The target is a Toprim domain-containing protein from Aneurinibacillus.

Target sequence: MIVNKVIIVEGKTDKKRLEKIIAEPVEIICTHGTLSSKKLEDIYHQAGDADIYIFVDEDSSGRKLRSQLRNEFPNAYHLYTRRSYTEIARTPYEYLAKILWDAHIEINKTVIL

Starting binder, a nanobody numbered sequentially along its chain: QVQLQESGGGLVQAGGSLRLSCAASGRFFSNYIVAWFRQTPGKEREFVAAIFWSDGSTLYADSVKGRLTISRGNAKNTVSLQMNVLKPDDTAVYYCAASEISDEPTPGYWGQGTQVTVSS

Folding the sequences together gives this model.
């Protein structure tokens, strides 16, 4: 499978929710908390030439993680959940689909109704 | 408790236009999504377009993007589907549907459908 897009999320729950929506090959990488130099190196090599999308929660830990990832991957695209939901895990699938659609990621339209 | 009624269907020649309307008997609250689907005999129902009631943002199937436009209608609690440059492949029964967006499953509300026929 050839992968031209990589999405970086915080945890496995986030990954599972996005996998139900995405309808094209995308590698989803979980950070599982603090970013080590080794983890960053692994992300860099795993992503290769793929477009990188940073999609983390809008709480304090997520904002810190996003800041670290922005510094390490300055050309990455940034996805944000709605302020009212804060977390990907609490965001309805329809809104996650809209976020991904607006970022030109193919979505499974069956999550709409 | 929302009941939906579609109108505006009919026969049109290829390249023509139609405007479908969907009227709700109840109120669309801010957390609703309203959508159009279409179905041809022997095929599964196909997503066409959706509008988020909260901010008016929209989604479209690739096959209709640029030709069909979903919007809030002129009348209260209505949704429109403006259909331009119609093709024979657009022939279908068009259904209006609505549902409350939440983190819990909610049933959708569906209209009875309106026939659109595009002749070549």
């Amino acid at each position: 499978m050839i992968v031209n897009k990589v999405i970086i999320v915080e945890g496995k729950t986030d990954k599972k929710r996005l996998e139900k929506i995405i309808a094209e090959p995308v590698e989803i990488i979980c950070t599982h908390g603090t970013l080590s130099s080794k983890k960053l190196e692994d992300i860099y090599h795993q992503a290769g030439d793929a477009d990188i999308y940073i999609f983390v929660d809008e709480d304090s830990s997520g904002r810190k993680l996003r800041s670290q990832l922005r510094n390490e991957f300055p050309n990455a695209y940034h996805l944000y959940t709605r302020r009212s939901y804060t977390e990907i895990a609490r965001t309805p699938y329809e809104y996650l689909a809209k976020i991904l659609w607006d970022a030109h990621i193919e979505i499974n339209k069956t999550v709409i109704l | 408790q929302v009941q939906l009624q579609e109108s505006g269907g009919g026969l049109v020649q290829a390249g023509g236009s139609l405007r479908l309307s969907c009227a709700a008997s109840g109120r669309f609250f801010s957390n609703y999504i309203v959508a159009w689907f279409r179905q041809t005999p022997g095929k599964e129902r196909e997503f066409v377009a959706a509008i988020f009631w909260s901010d008016g943002s929209t989604l479209y199937a690739d096959s209709v993007k640029g030709r069909l436009t979903i919007s809030r209608g002129n009348a209260k609690n209505t949704v429109s589907l403006q259909m331009n440059v119609l093709k024979p492949d657009d022939t279908a029964v068009y259904y209006c549907a609505a549902s409350e967006i939440s983190d819990e499953p909610t049933p959708g509300y569906w209209g009875q459908g309106t026939q659109v026929t595009v002749s070549s």

All structures and outcomes described here are predicted by a model, and none has been measured.

The first design changes binder Ile33 to Val in CDR1 and Leu59 to Asp in CDR2. In the starting nanobody, the initial reference, both residues lie against target Ile112, and Leu59 also meets target Lys98 and Trp101. By the model, this design is far less likely to bind. It has no reliable pose, so its contacts are unknown, but a shorter side chain and a new charge may disrupt a largely nonpolar patch.

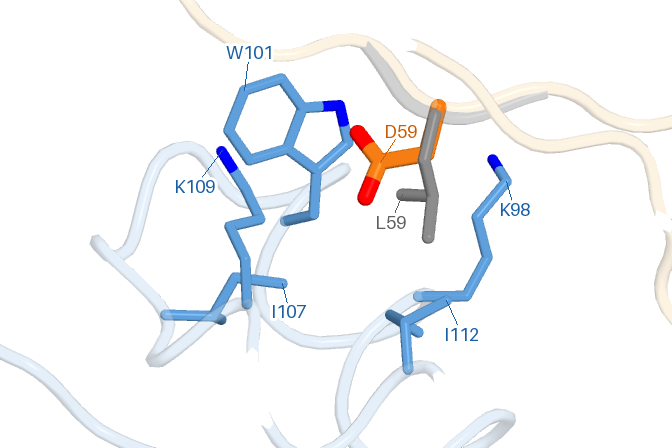
Leu59 to Asp, overlaid on the reference pose near target Lys98, Trp101 and Ile112, with the old side chain gray, the new one orange and target residues blue. Throughout, dashed lines are the polar contacts of just the one model drawn; a bond that most other predictions lack is treated as absent in the text.

The next design combines Phe52 to Tyr in CDR2 with Ser99 to Thr and Ser102 to Met in CDR3. Phe52 rests on target Glu94, Tyr95 and Lys98, Ser99 contacts target Leu113, and Ser102 grazes target Pro92. Predicted binding becomes far less likely. The model cannot place the binder with confidence, and the cause cannot be traced to one change.

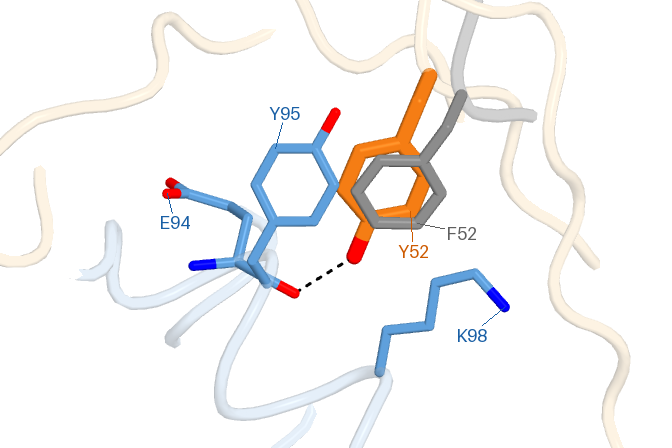
Phe52 to Tyr beside target Glu94, Tyr95 and Lys98.

Within CDR2, Ser54 to Phe is paired with Leu59 to Gln. The serine hydrogen-bonds to target Arg82, and the leucine lies on target Lys98, Trp101 and Ile112. The model finds this design much less likely to bind. No dependable pose emerges, perhaps because Phe lacks the serine's hydroxyl and Gln brings a polar amide to a nonpolar contact.

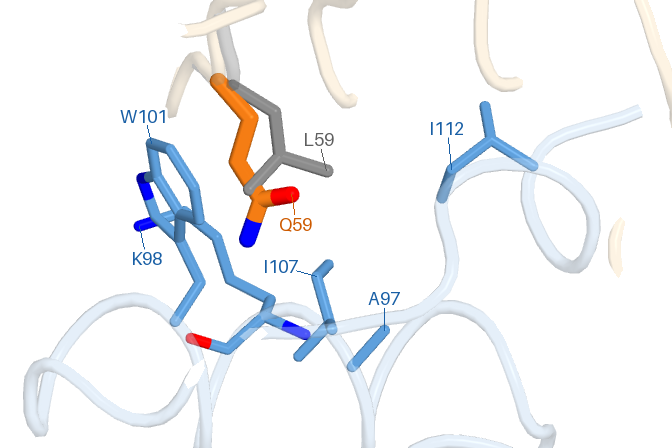
Leu59 to Gln, overlaid on the reference pose near target Lys98, Trp101 and Ile112.

Ile33 to Val is then made alone, shortening a side chain that touches target Ile112. This design is far less likely to bind, by the model. Its placement is uncertain, and such sensitivity to a single carbon suggests that the starting interface depends on a close fit here.

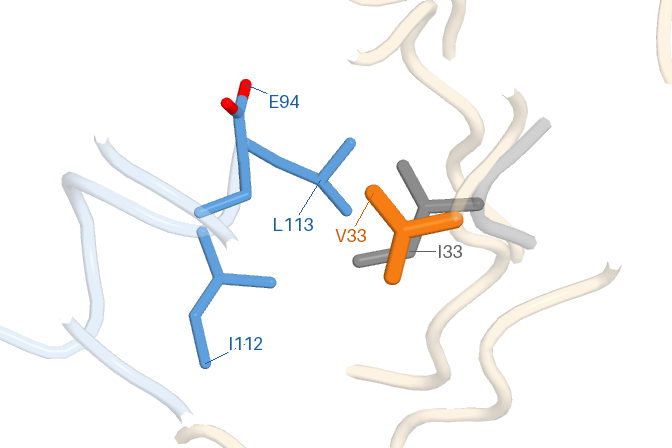
Ile33 to Val with target Glu94, Ile112 and Leu113.

In CDR3, Ile101 to Phe replaces a residue seated against target Pro92, Glu94 and Tyr95. Binding is predicted to be much less likely. The model settles on no clear arrangement; one possibility is that the rigid ring is too large for this site.

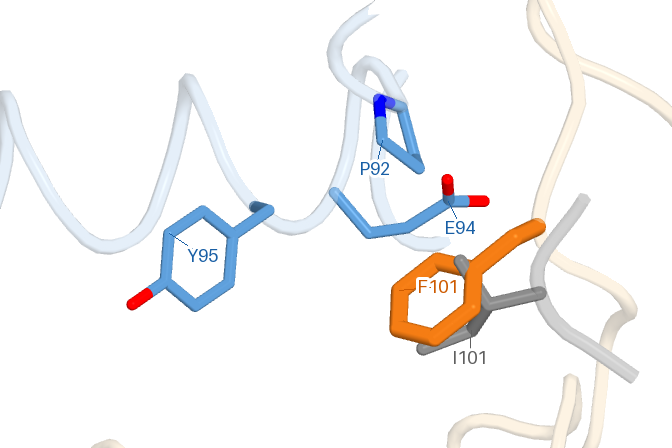
Ile101 to Phe with target Pro92, Glu94 and Tyr95.

Ser54 to Arg and Ser99 to Lys replace the serines that contact target Arg82 and Leu113, respectively. By the model, the result is far more likely to bind, and it becomes the reference. Lys99 keeps the Leu113 contact and adds a salt bridge to target Glu94, while binder Ala97 now also meets Leu113. Arg54 sits near the like charge of target Arg82, so the salt bridge is the more plausible source of the gain, although neither change is tested alone.

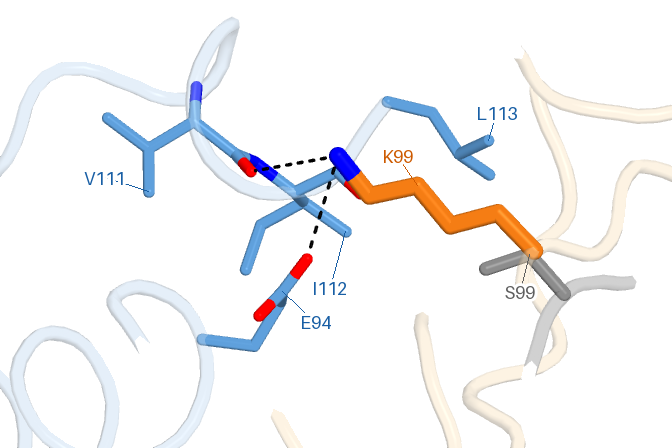
Ser99 to Lys with target Glu94, Val111, Ile112 and Leu113.

On this reference, Asp103 to Leu alters a CDR3 residue that only brushes target Pro92 and Tyr93. The model rates the design far less likely to bind. The binder adopts a different pose, with Leu103 against target Tyr95, Lys98 and Ile99. The new hydrophobic side chain may favor a competing arrangement that fits less well overall.

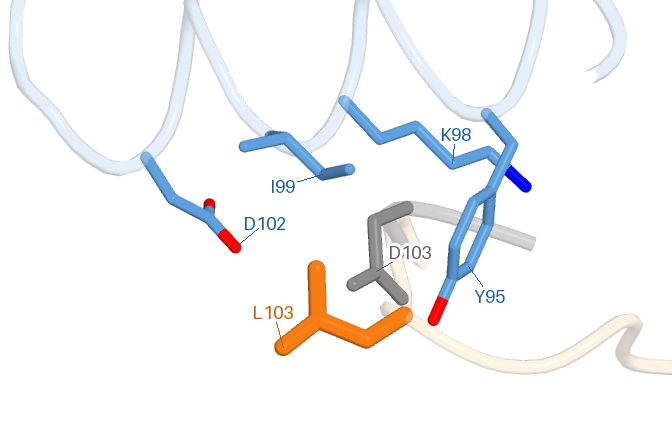
Asp103 to Leu near target Tyr95, Lys98 and Ile99, with the reference binder overlaid on the new pose.

Another design carries Phe52 to Trp, Leu59 to Ile and Ser102 to Gly. In the reference, Phe52 contacts target Glu94, Tyr95 and Lys98; Leu59 contacts target Lys98, Trp101, Lys109 and Ile112; and Ser102 skims target Pro92 and Glu94. Binding is less likely, according to the model. Trp52 adds a hydrogen bond to the Glu94 backbone, but Ile59 no longer reaches Lys109. Binder Phe47 also loses target Ile112, and binder Thr58 loses its backbone hydrogen bond to target Lys98. These losses may outweigh the added bond.

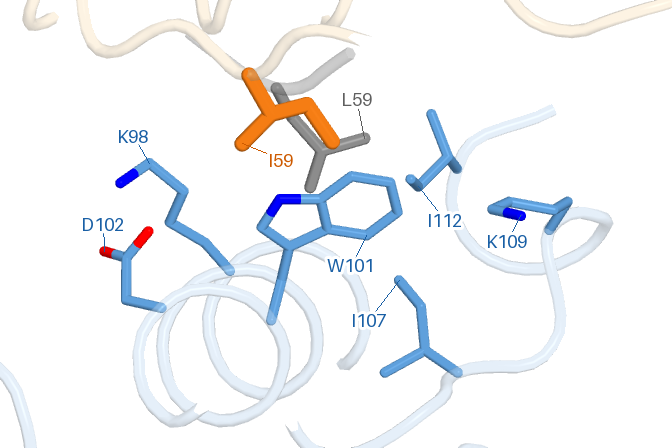
Leu59 to Ile among target Lys98, Trp101, Lys109 and Ile112.

Ser57 to Pro in CDR2 is combined with Ile101 to Val and Pro105 to Leu in CDR3. Ser57 lightly touches target Lys98, Ile101 lies on target Pro92, Glu94 and Tyr95, and Pro105 has no consistent partner. The model judges this design more likely to bind, and all three changes carry forward. Leu105 reaches target Lys20, Tyr93 and Val111, while Val101 retains Pro92 and Tyr95 and Pro57 makes only glancing contacts. Binder Asp55 gains a hydrogen bond to target Tyr95, and binder Phe47 meets target Trp101. The leucine's new nonpolar contacts probably help, though their effect is not isolated.

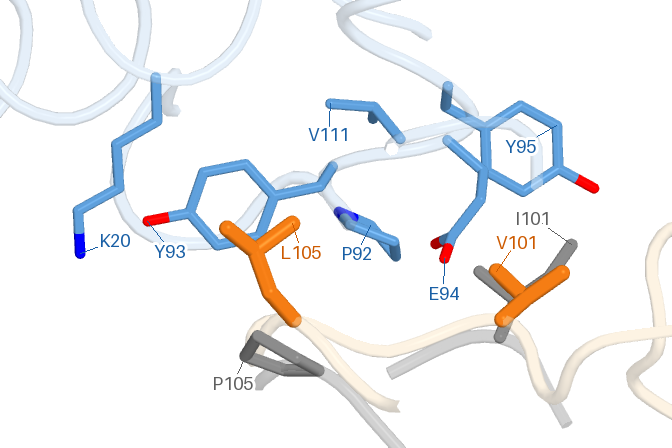
Ile101 to Val and Pro105 to Leu with target Lys20, Pro92, Tyr93, Tyr95 and Val111.

Binder Tyr109 to Leu changes a CDR3 residue in marginal contact with target Leu113. The resulting nanobody is predicted to be less likely to bind. Leu109 makes no persistent contact with the target, and so small a difference at the interface does not explain the outcome.

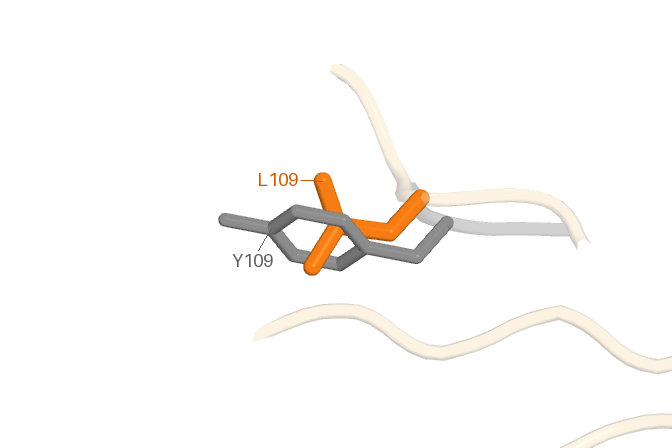
Binder Tyr109 to Leu, with no target residue close enough to draw.

Asp103 to Leu is tried on the current reference, where the aspartate's backbone hydrogen-bonds to target Arg17. Here the model makes binding more likely, and the design becomes the reference. Leu103 keeps that bond and settles against target Arg90, Thr91 and Pro92. The same change was unfavorable earlier, which suggests that the intervening changes at positions 57, 101 and 105 leave CDR3 placed to present a leucine to this target loop.

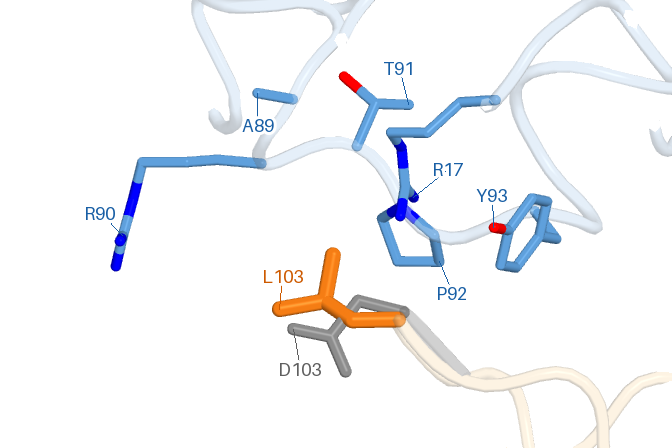
Asp103 to Leu with target Arg17, Arg90, Thr91 and Pro92.

Lys99 to Glu, Glu100 to Ser and Ser102 to Arg are made together in CDR3. Besides pairing with target Glu94 and touching Leu113, Lys99 now hydrogen-bonds to the backbone of target Thr110 and Val111. Glu100 grazes target Glu94, and the Ser102 backbone bonds to target Tyr93 and Glu94. By the model, this combination is far less likely to bind. It yields no trustworthy pose. Reversing the charge beside Glu94 is a plausible cause, though the other changes may contribute.

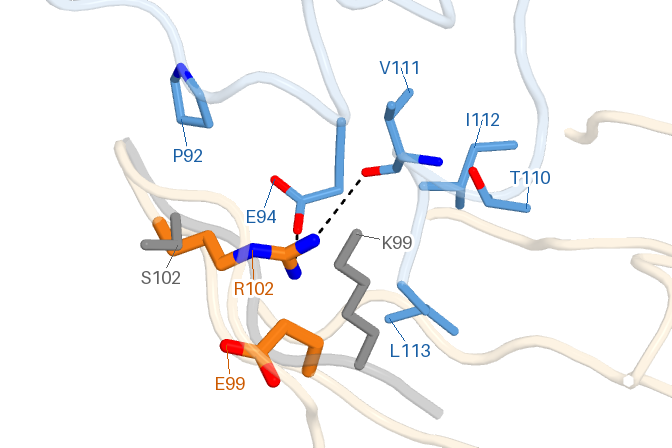
Lys99 to Glu and Ser102 to Arg with target Pro92, Glu94, Thr110 and Val111.

The following design changes binder Asp55 to Phe, Ala98 to Lys and Glu104 to Phe. Asp55 forms a salt bridge with target Arg82 and a hydrogen bond with target Tyr95, whereas Ala98 and Glu104 scarcely reach target Leu113 and Tyr93, respectively. It comes out less likely to bind in the model. Phe55 leans on Arg82 without either polar interaction, and the other two positions remain peripheral. Binder Pro57 gains contact with target Lys98, but Thr58 loses its bond there and Val101 leaves target Tyr95. The lost polar pairing may account for the decline.

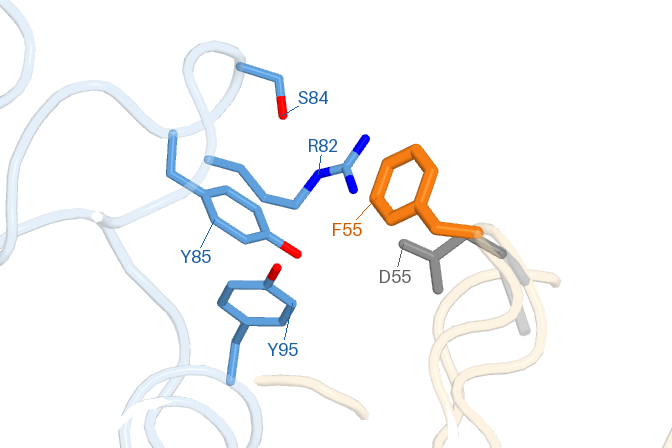
Asp55 to Phe with target Arg82, Ser84, Tyr85 and Tyr95.

Phe52 to Tyr, Asp55 to Tyr and Ser102 to Tyr alter the ring on target Glu94, Tyr95 and Lys98, the partner of target Arg82, and the residue bonded to target Tyr93 and Glu94. The model considers binding far less likely. Tyr52 gains a hydrogen bond to the Glu94 backbone, but the salt bridge at position 55 and both backbone bonds at 102 disappear. Binder Leu105 also loses target Lys20 and Val111, suggesting that the added bulk displaces CDR3.

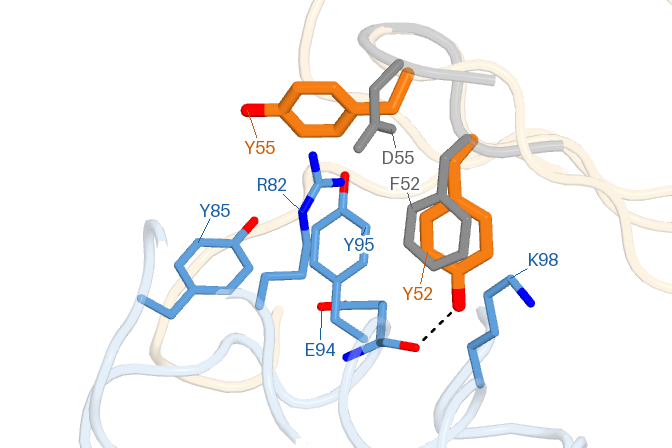
Phe52 to Tyr and Asp55 to Tyr with target Arg82, Glu94, Tyr95 and Lys98.

Leu103 to Gln puts a polar side chain where leucine lies along target Arg90, Thr91 and Pro92. By the model, the design is about as likely to bind as the reference, which is retained. Gln103 keeps the backbone bond to target Arg17 and the contact with Arg90. A new hydrogen bond to the Arg90 backbone may offset the loss of Thr91 and Pro92.

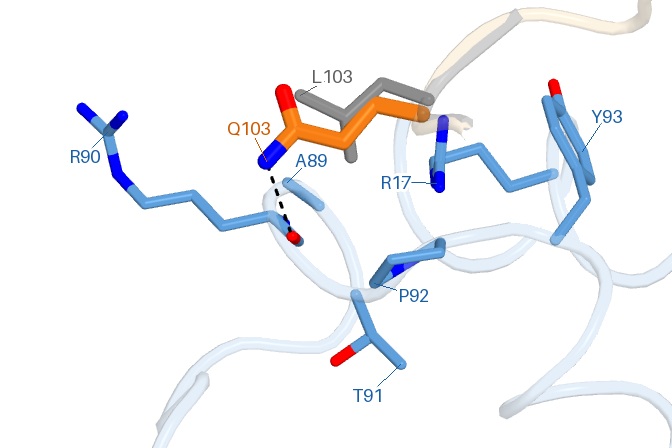
Leu103 to Gln with target Arg17, Arg90, Thr91 and Pro92.

Pro57 to Trp is combined with Ser102 to His and Leu105 to Phe. Pro57 brushes target Arg82 and Lys98, Ser102 bonds to target Tyr93 and Glu94, and Leu105 rests on target Lys20, Tyr93 and Val111. The prediction is that this design is much less likely to bind. Trp57 lies against target Arg82, Tyr95 and Lys98, and Phe105 keeps the leucine's partners, but His102 lacks the backbone bond to Tyr93. Binder Leu103 and Trp110 lose target Pro92 and Leu113, respectively, so the larger residues may unseat CDR3.

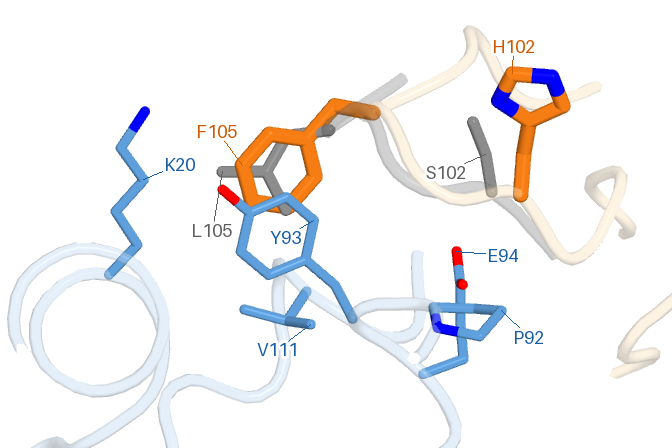
Leu105 to Phe and Ser102 to His with target Lys20, Tyr93, Glu94 and Val111.

The best design overall carries Ser54 to Arg, Ser57 to Pro, Ser99 to Lys, Ile101 to Val, Asp103 to Leu and Pro105 to Leu. The model places it confidently and finds it far more likely to bind than the starting nanobody.

Its sequence: QVQLQESGGGLVQAGGSLRLSCAASGRFFSNYIVAWFRQTPGKEREFVAAIFWRDGPTLYADSVKGRLTISRGNAKNTVSLQMNVLKPDDTAVYYCAAKEVSLELTPGYWGQGTQVTVSS

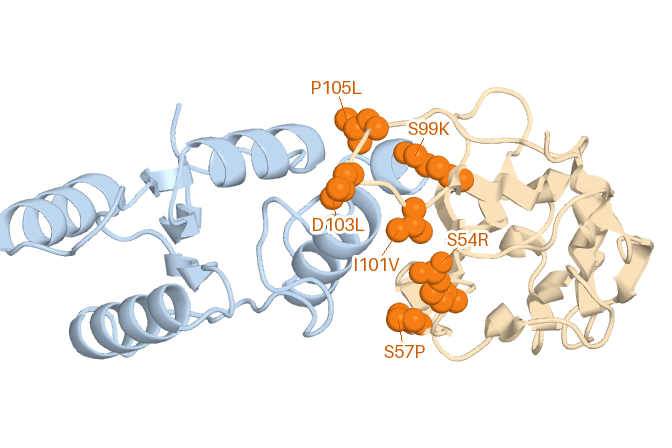
The whole final complex, with the target pale blue, the binder pale orange and side chains that differ from the start as orange spheres.

The predictions favor a binder that combines complementary charges with closely fitted nonpolar contacts. Lys99 pairs with target Glu94, and Asp55 with target Arg82 and Tyr95. Aromatic Phe52 and aliphatic Ile33, Leu59 and Val101 cover the target surface around Glu94, Tyr95, Lys98, Trp101 and Ile112, supported by framework Phe37, Phe47 and Trp110. In CDR3, small Ser102 bonds through its backbone to target Tyr93 and Glu94, and Leu105 reaches target Lys20, Tyr93 and Val111. With the other retained changes present, either Leu or Gln suits position 103, beside target Arg90.

The predictions disfavor Val at binder position 33 and Phe at 101, both tested on the starting nanobody, as well as Leu at 109. They also disfavor designs with polar residues at 59, aromatic residues at 55, an acid at 99, or replacements for Phe52 or Ser102, although this evidence comes only from combined changes. An added contact is best judged by whether the existing pose, salt bridges and backbone hydrogen bonds survive it.